# Fitting a nanobody to glutaredoxin

How does a nanobody grip a surface where charged groups sit among tyrosines and leucines? This site on glutaredoxin spans helices, strands and loops, and a binder must cover its oily patches while finding partners for the polar groups it takes out of water.

Target sequence: MSSKPKVVVWSKTGCHFCGEIKSYLESQNQPYENIQVDGNDALRDVLETKYGIRYVPVVEIGGDNKYEALLNPDLEELGKVLESYNQAV

Starting nanobody: EVQLVESGGGLVKPGGSLRLSCAASGFTLSDVNNAWFRQAPGKEREFVSAISWDGRIRYADSVKGRFTISRDNAKNSLYLQMNSLRAEDTAVYYCAAWEKLEYSGGTRRVRGYWGQGTLVTVSS

The two are predicted to dock like this:
């Protein structure tokens, strides 16, 4: 069983960059959960409450006791953070 | 050192109520965003409720109207009042908080912390 971190991607329909994030995660064999914010003000309110933004993509990456959120990251930053969690886990 | 310690979990009958507490140390909860998540056996961890640093509150649709999140800034503690409990609310409940750490190359990173969890079992 893989010891990869839990990853959640916040995305919306028509978001090209969200698609690039998901394609990248798939290329790295990184399982992730997708949360579509389309038509769901409650989910956008969650982003605003947690991070002070309502835009996507947002990538949440967690281990046992730690969780990092990257707000609209580039793929290089995403890759570096994922490697840190794979090493830490 | 940052710690989040949950308490208040236990066994409760359907329709009952339970209040979870989360004591934070090593940072100030009111300076950051806080949340409750839960994970049922064999399921993925899911969002329950959040309260922002400025006091804005959110709930997952499945708990809206039944659960109430609150924060006591003097005690540096986060609470979840759970009413009208159902069997599907059975889960380990986790407290979470996020420190605003850095901006890096236009990417804002937020480091989050989780408690160890407290088990809530809703069973008749």
């Amino acid at each position: 069983m893989s010891s990869k971190p839990k990853v959640v991607v916040w995305s919306k329909t028509g978001c090209h960059f969200c698609g690039e994030i998901k394609s990248y995660l798939e290329s790295q064999n990184q399982p992730y959960e997708n949360i579509q914010v389309d038509g769901n003000d409650a989910l956008r309110d969650v982003l605003e409450t947690k991070y002070g933004i309502r835009y996507v993509p947002v990538v949440e990456i967690g281990g046992d006791n730690k969780y990092e959120a990257l707000l609209n990251p580039d793929l290089e930053e995403l890759g570096k953070v994922l490697e840190s969690y794979n090493q830490a886990v | 050192e940052v710690q989040l310690v949950e308490s208040g979990g236990g066994l409760v009958k359907p329709g009952g109520s339970l209040r979870l507490s989360c004591a934070a140390s090593g940072f100030t909860l009111s300076d950051v965003n806080n949340a409750w998540f839960r994970q049922a056996p064999g399921k993925e961890r899911e969002f329950v409720s959040a309260i922002s640093w400025d006091g804005r509150i959110r709930y997952a649709d499945s708990v809206k109207g039944r659960f109430t999140i609150s924060r006591d800034n003097a005690k540096n503690s986060l609470y979840l009042q759970m009413n009208s409990l159902r069997a599907e609310d059975t889960a380990v409940y986790y407290c979470a908080a996020w420190e605003k750490l850095e901006y890096s190359g236009g990417t804002r990173r937020v480091r989050g912390y989780w408690g160890q969890g407290t088990l809530v079992t809703v069973s008749s």

All structures and binding outcomes here are computer predictions, not measurements. Numbering runs sequentially along each chain, without an antibody scheme. Each mutant is compared with the parent sequence, meaning the best design so far.

## 1. S52D

Is S52D, in the binder's CDR2 loop, bad news for predicted binding? Yes, it suffers. Neither the starting design nor the mutant can be placed reliably on the target, so contacts cannot explain the drop. S52 stays.

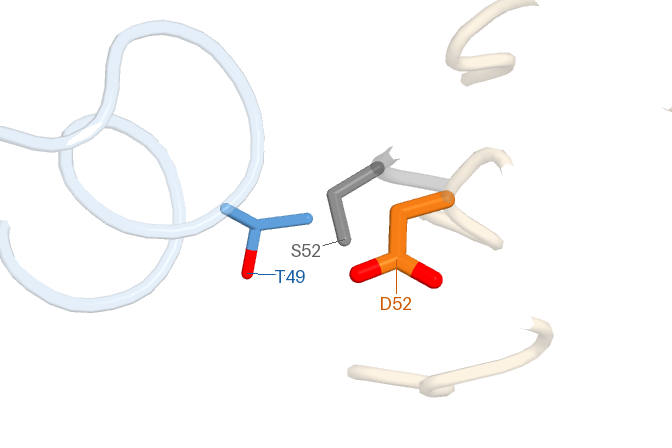
S52D near target T49, with the old side chain gray, the new one orange and the target residue blue. Throughout, dashed lines are the polar contacts of just the one model drawn; only those that persist from model to model count as bonds in the text.

## 2. D31R

What does D31R, in CDR1, do to predicted affinity? It raises it, and this mutant becomes the parent sequence. The binder now takes up a credible position on the target, although R31 makes no lasting contact. Trading a negative charge for a positive one may suit the site's acidic residues at a distance.

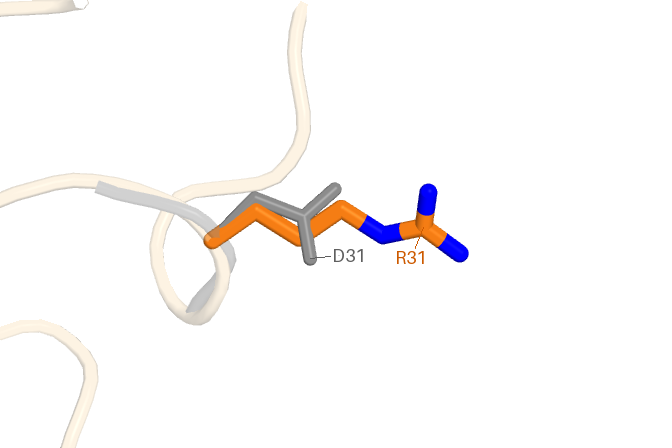
D31R with the old binder overlaid on the new pose and no target residue near enough to draw.

## 3. T107R

Would you agree that the CDR3 mutant T107R is a better predicted binder than the parent sequence? No, it comes out far worse. Binder T107 nestles against target L70, P73 and E77 and hydrogen-bonds to the backbone of D74. With arginine, the complex has no dependable arrangement. The long side chain probably cannot fit this niche, despite the acidic neighbors. T107 stays.

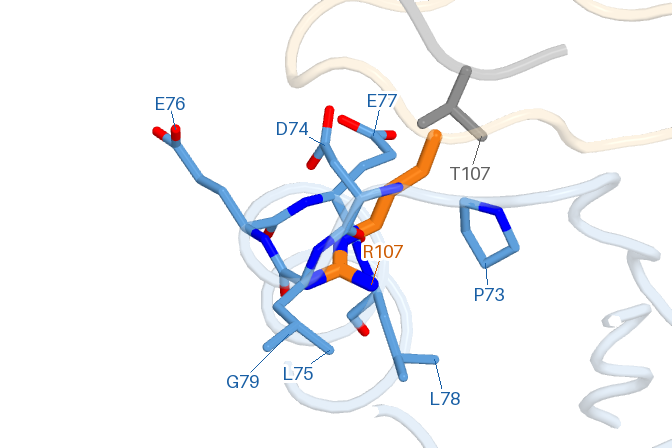
T107R overlaid on the earlier pose, beside target residues P73 through G79.

## 4. W98D and T107N

Would W98D with T107N, both in CDR3, improve the binder? Probably not; predicted binding is far worse, and both are dropped. In the parent sequence, W98 rests on target K50 and hydrogen-bonds to Y67, while T107 fills its niche. The mutant cannot be positioned with confidence. Losing the large ring or the branched threonine could each be responsible.

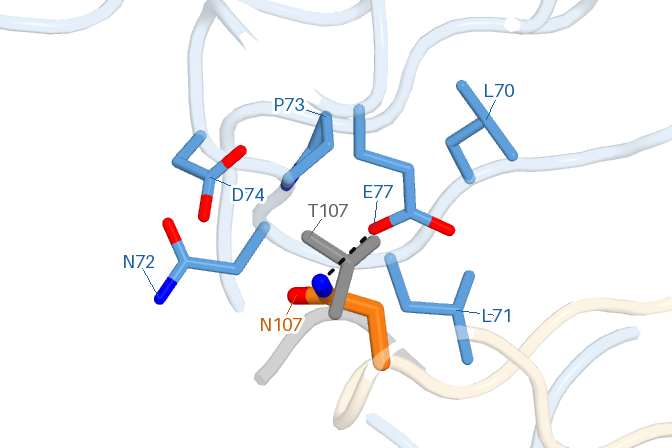
T107N among target L70, L71, N72, P73, D74 and E77.

## 5. E102G and R108E

Do the CDR3 mutations E102G and R108E spell trouble? No, modelled binding rises, and both carry forward. Binder position 102 has no stable target contact before or after. Position 108 keeps its packing and backbone hydrogen bond with target L71, and binder N33 gains a hydrogen bond to the backbone of target T49. The benefit may be indirect, perhaps through loop shape, and neither mutation can be credited alone.

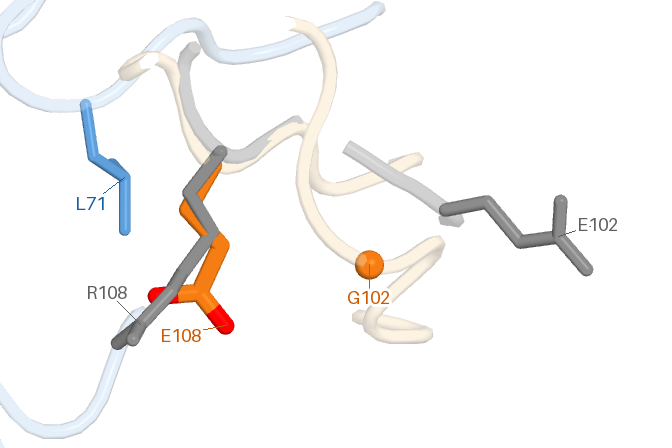
R108E and E102G, shown with target L71.

## 6. W98T and T107Y

What happens to computed affinity with W98T and T107Y? It falls steeply, so the parent sequence stands. Binder W98 now lies against target Y51 as well as K50 and still bonds to Y67, while T107 sits by target L70, P73 and E77. The mutant has no convincing placement. Shrinking one residue may leave a gap and enlarging the other may cause crowding, but these effects cannot be separated.

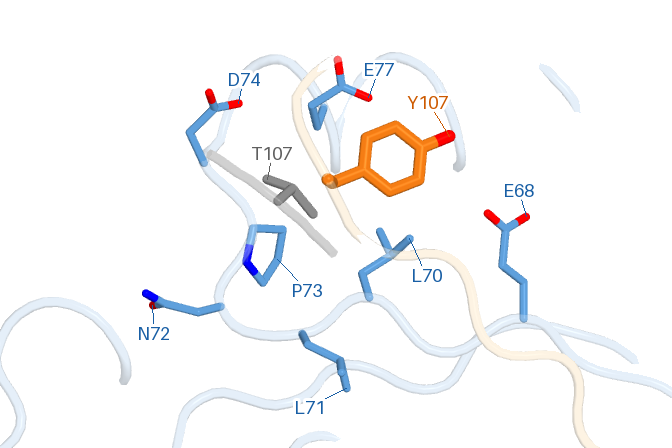
T107Y with nearby target residues, including L70, P73, D74 and E77.

## 7. V32A

Is it fair to claim that V32A, in CDR1, beats the parent sequence? Yes, it is predicted to bind better, and A32 is kept. Neither valine nor alanine here touches the target consistently, so contacts leave the gain unexplained. A smaller side chain might help the loop settle.

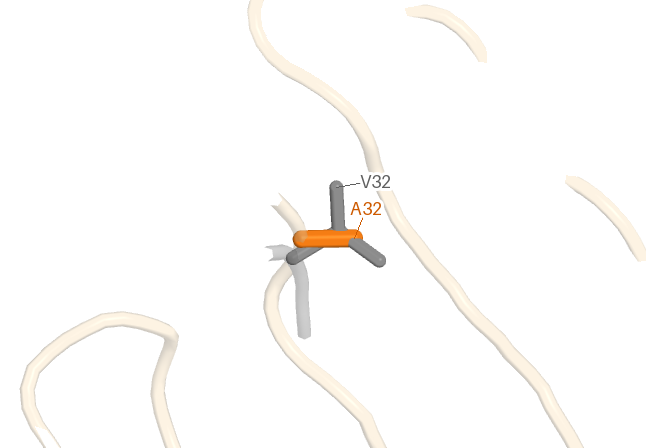
V32A, with no target residue close enough to show.

## 8. E108L

Would E108L make a better binder? Probably not; expected binding looks about the same, and E108 stays. Both residues lean on target L71 and form the same backbone hydrogen bond with it. This CDR3 position seems to work mainly through its backbone, with no particular need for negative charge.

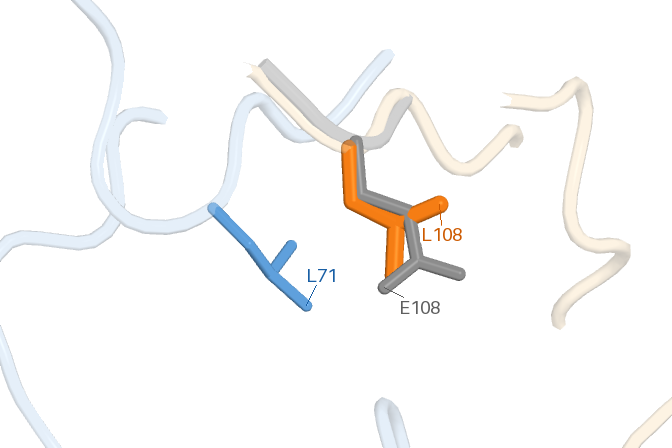
E108L beside target L71.

## 9. R111P and G112T

Is pairing R111P with G112T in CDR3 bad news? Yes, predicted binding suffers badly, and neither is kept. In the parent sequence, R111 sits near the like charge of target K66, and G112 pairs backbone to backbone with target Y67. The mutant finds no reliable fit. Any relief from repulsion is apparently outweighed, perhaps because proline constrains the backbone or threonine crowds it.

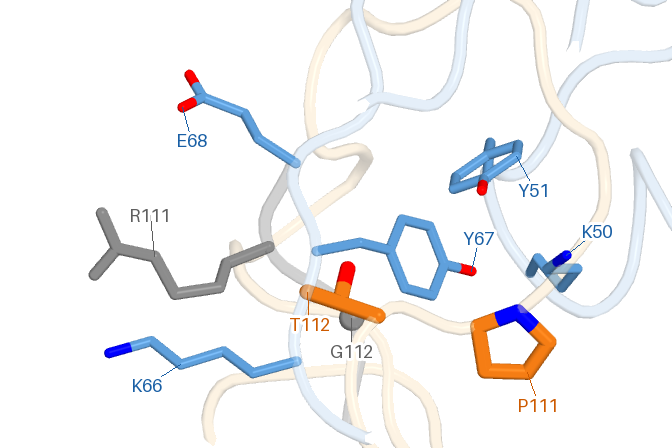
R111P and G112T overlaid on the earlier pose, with target K50, Y51, K66, Y67 and E68.

## 10. G112Y

What does G112Y alone do to modelled affinity? It greatly reduces it, so G112 stays. Glycine makes its backbone hydrogen bond to target Y67, whereas tyrosine leaves the whole binder's position uncertain. Having no side chain probably lets glycine bring the two backbones close together.

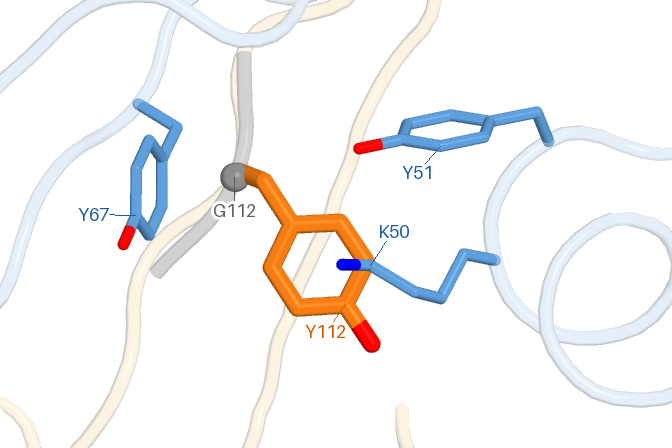
G112Y near target K50, Y51 and Y67.

## 11. A35V

Does the claim hold that A35V, in CDR1, improves on the parent sequence? No, it is predicted to bind far worse, and A35 remains. Alanine only grazes target T49, while valine packs against it and binder W114 gains packing on target N65. These added contacts do not explain the loss. The branched side chain may strain the nanobody's own packing.

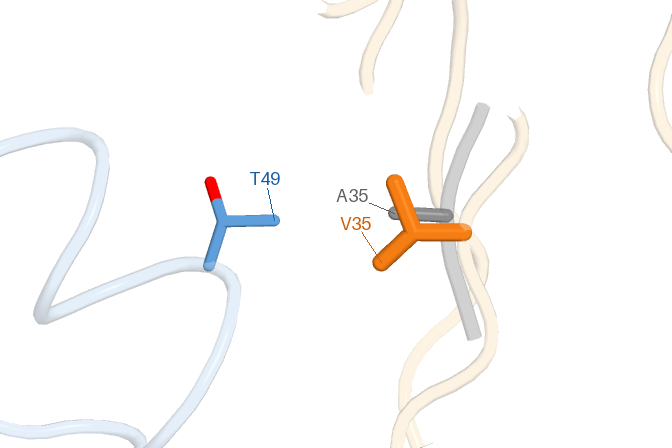
A35V beside target T49.

## 12. W98L

Would W98L help the binder? Probably not; computed binding looks far weaker, so W98 stays. Leucine still meets target K50 but loses tryptophan's packing on Y51 and hydrogen bond to Y67. Binder N33 also loses a hydrogen bond, which in this parent sequence goes to the backbone of target K50. Oiliness alone seems a poor substitute for a broad ring with a hydrogen-bond donor.

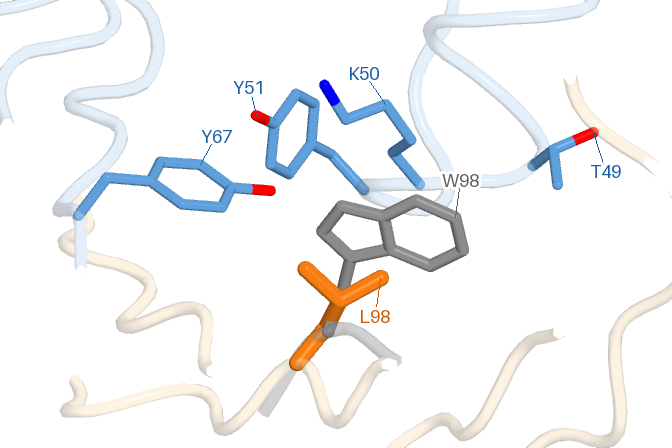
W98L among target T49, K50, Y51 and Y67.

## 13. W98Y

Does W98Y hurt predicted binding? Yes, though less than leucine does, and tryptophan is again retained. Tyrosine keeps the contact with target K50 but misses the Y51 packing and the Y67 hydrogen bond, while binder W114 gains packing on target N65. An aromatic ring appears to do part of the job, but tyrosine is smaller and places its donor differently.

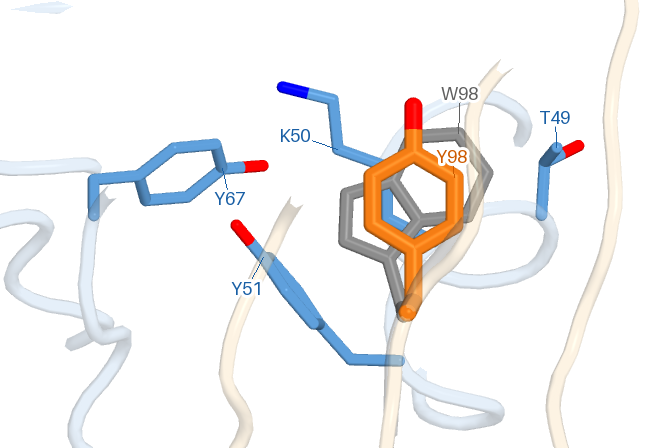
W98Y among target T49, K50, Y51 and Y67.

## 14. K100F and Y113F

How do K100F and Y113F, both in CDR3, affect expected affinity? They raise it, and both enter the parent sequence. Binder K100 hardly reaches target Y51, whereas F100 packs against it. Position 113 rests on target K66 with or without its hydroxyl. Binder V2 also gains a backbone hydrogen bond to K66, and binder W114 gains packing on target N65. The new aromatic contact is a plausible cause, but neither mutation is tested alone.

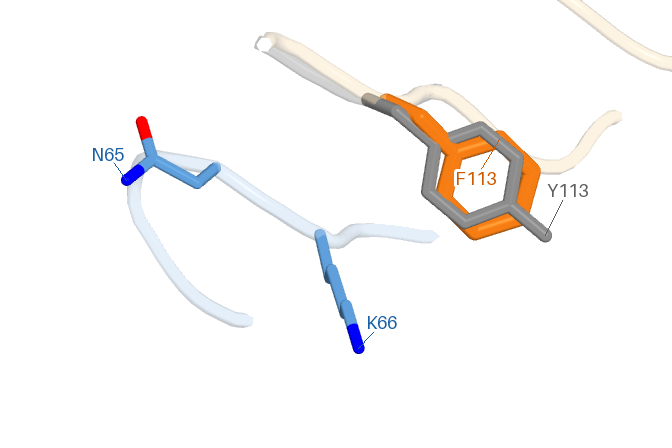
Y113F beside target N65 and K66.

## 15. A35G and G112D

Would you agree that A35G with G112D outdoes the parent sequence? No, its predicted binding is far worse, and both are discarded. Binder G35 loses alanine's light touch on target T49. Binder D112 merely brushes target Y67, without glycine's backbone hydrogen bond. Elsewhere, V2 loses its bond to target K66, and W98 loses its contacts with target Y51 and Y67. Crowding at 112 would fit the G112Y result, though A35G may contribute.

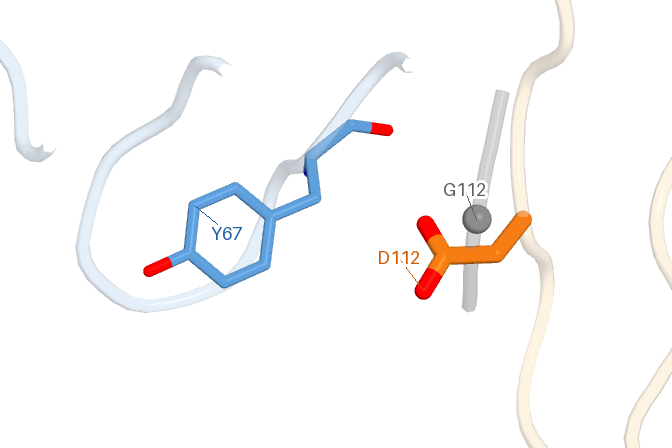
G112D beside target Y67.

## 16. S104K

Would S104K, in CDR3, strengthen the binder? Probably not; modelled binding looks about unchanged, and S104 stays. Serine hydrogen-bonds to target E77, while lysine lies against it without forming a salt bridge. One modest contact apparently replaces another.

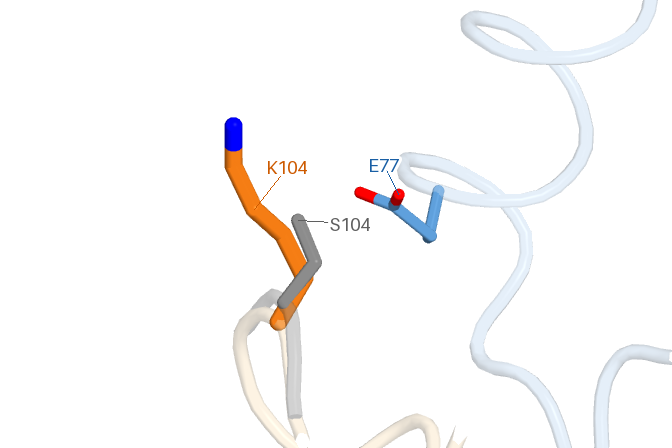
S104K beside target E77.

## What this target asks of a binder

The best design is mutant 14, which carries D31R, V32A, K100F, E102G, R108E and Y113F. It is predicted to bind far better than the start, with moderate confidence in its modelled interface.

Final nanobody: EVQLVESGGGLVKPGGSLRLSCAASGFTLSRANNAWFRQAPGKEREFVSAISWDGRIRYADSVKGRFTISRDNAKNSLYLQMNSLRAEDTAVYYCAAWEFLGYSGGTERVRGFWGQGTLVTVSS

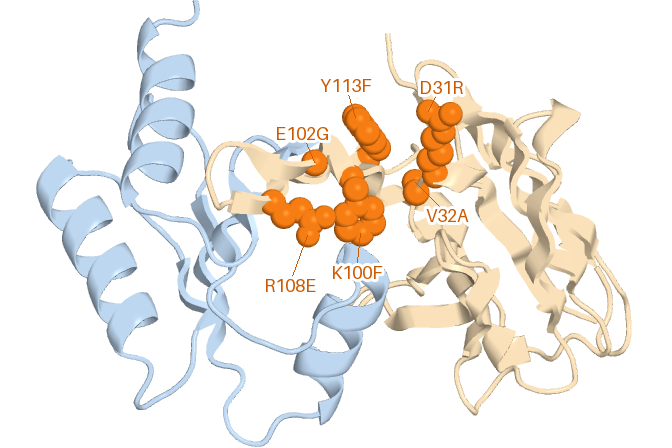
The final complex, with the target pale blue, the binder pale orange and side chains that differ from the start as orange spheres.

The predictions favor a binder that pairs its backbone with the target's. Binder E108, V110, G112 and W114 hydrogen-bond this way to target L71, A69, Y67 and N65, respectively. Glycine is preferred at 112, while 108 accepts glutamate or leucine.

They also favor tryptophan at 98, against target K50, Y51 and Y67, and a compact threonine at 107, among target L70, P73, D74 and E77. Phenylalanines at 100 and 113 are favored as a pair, covering target Y51 and K66. Salt bridges join binder E1 to target K66, R56 to target E48, and R109 to target E68 and E77, though no mutant tests them.

In CDR1, the predictions prefer arginine at 31 and alanine at 32 and 35, despite little direct contact. They argue against aspartate at 52, a smaller residue at 98, and added bulk at 35, 107 or 112.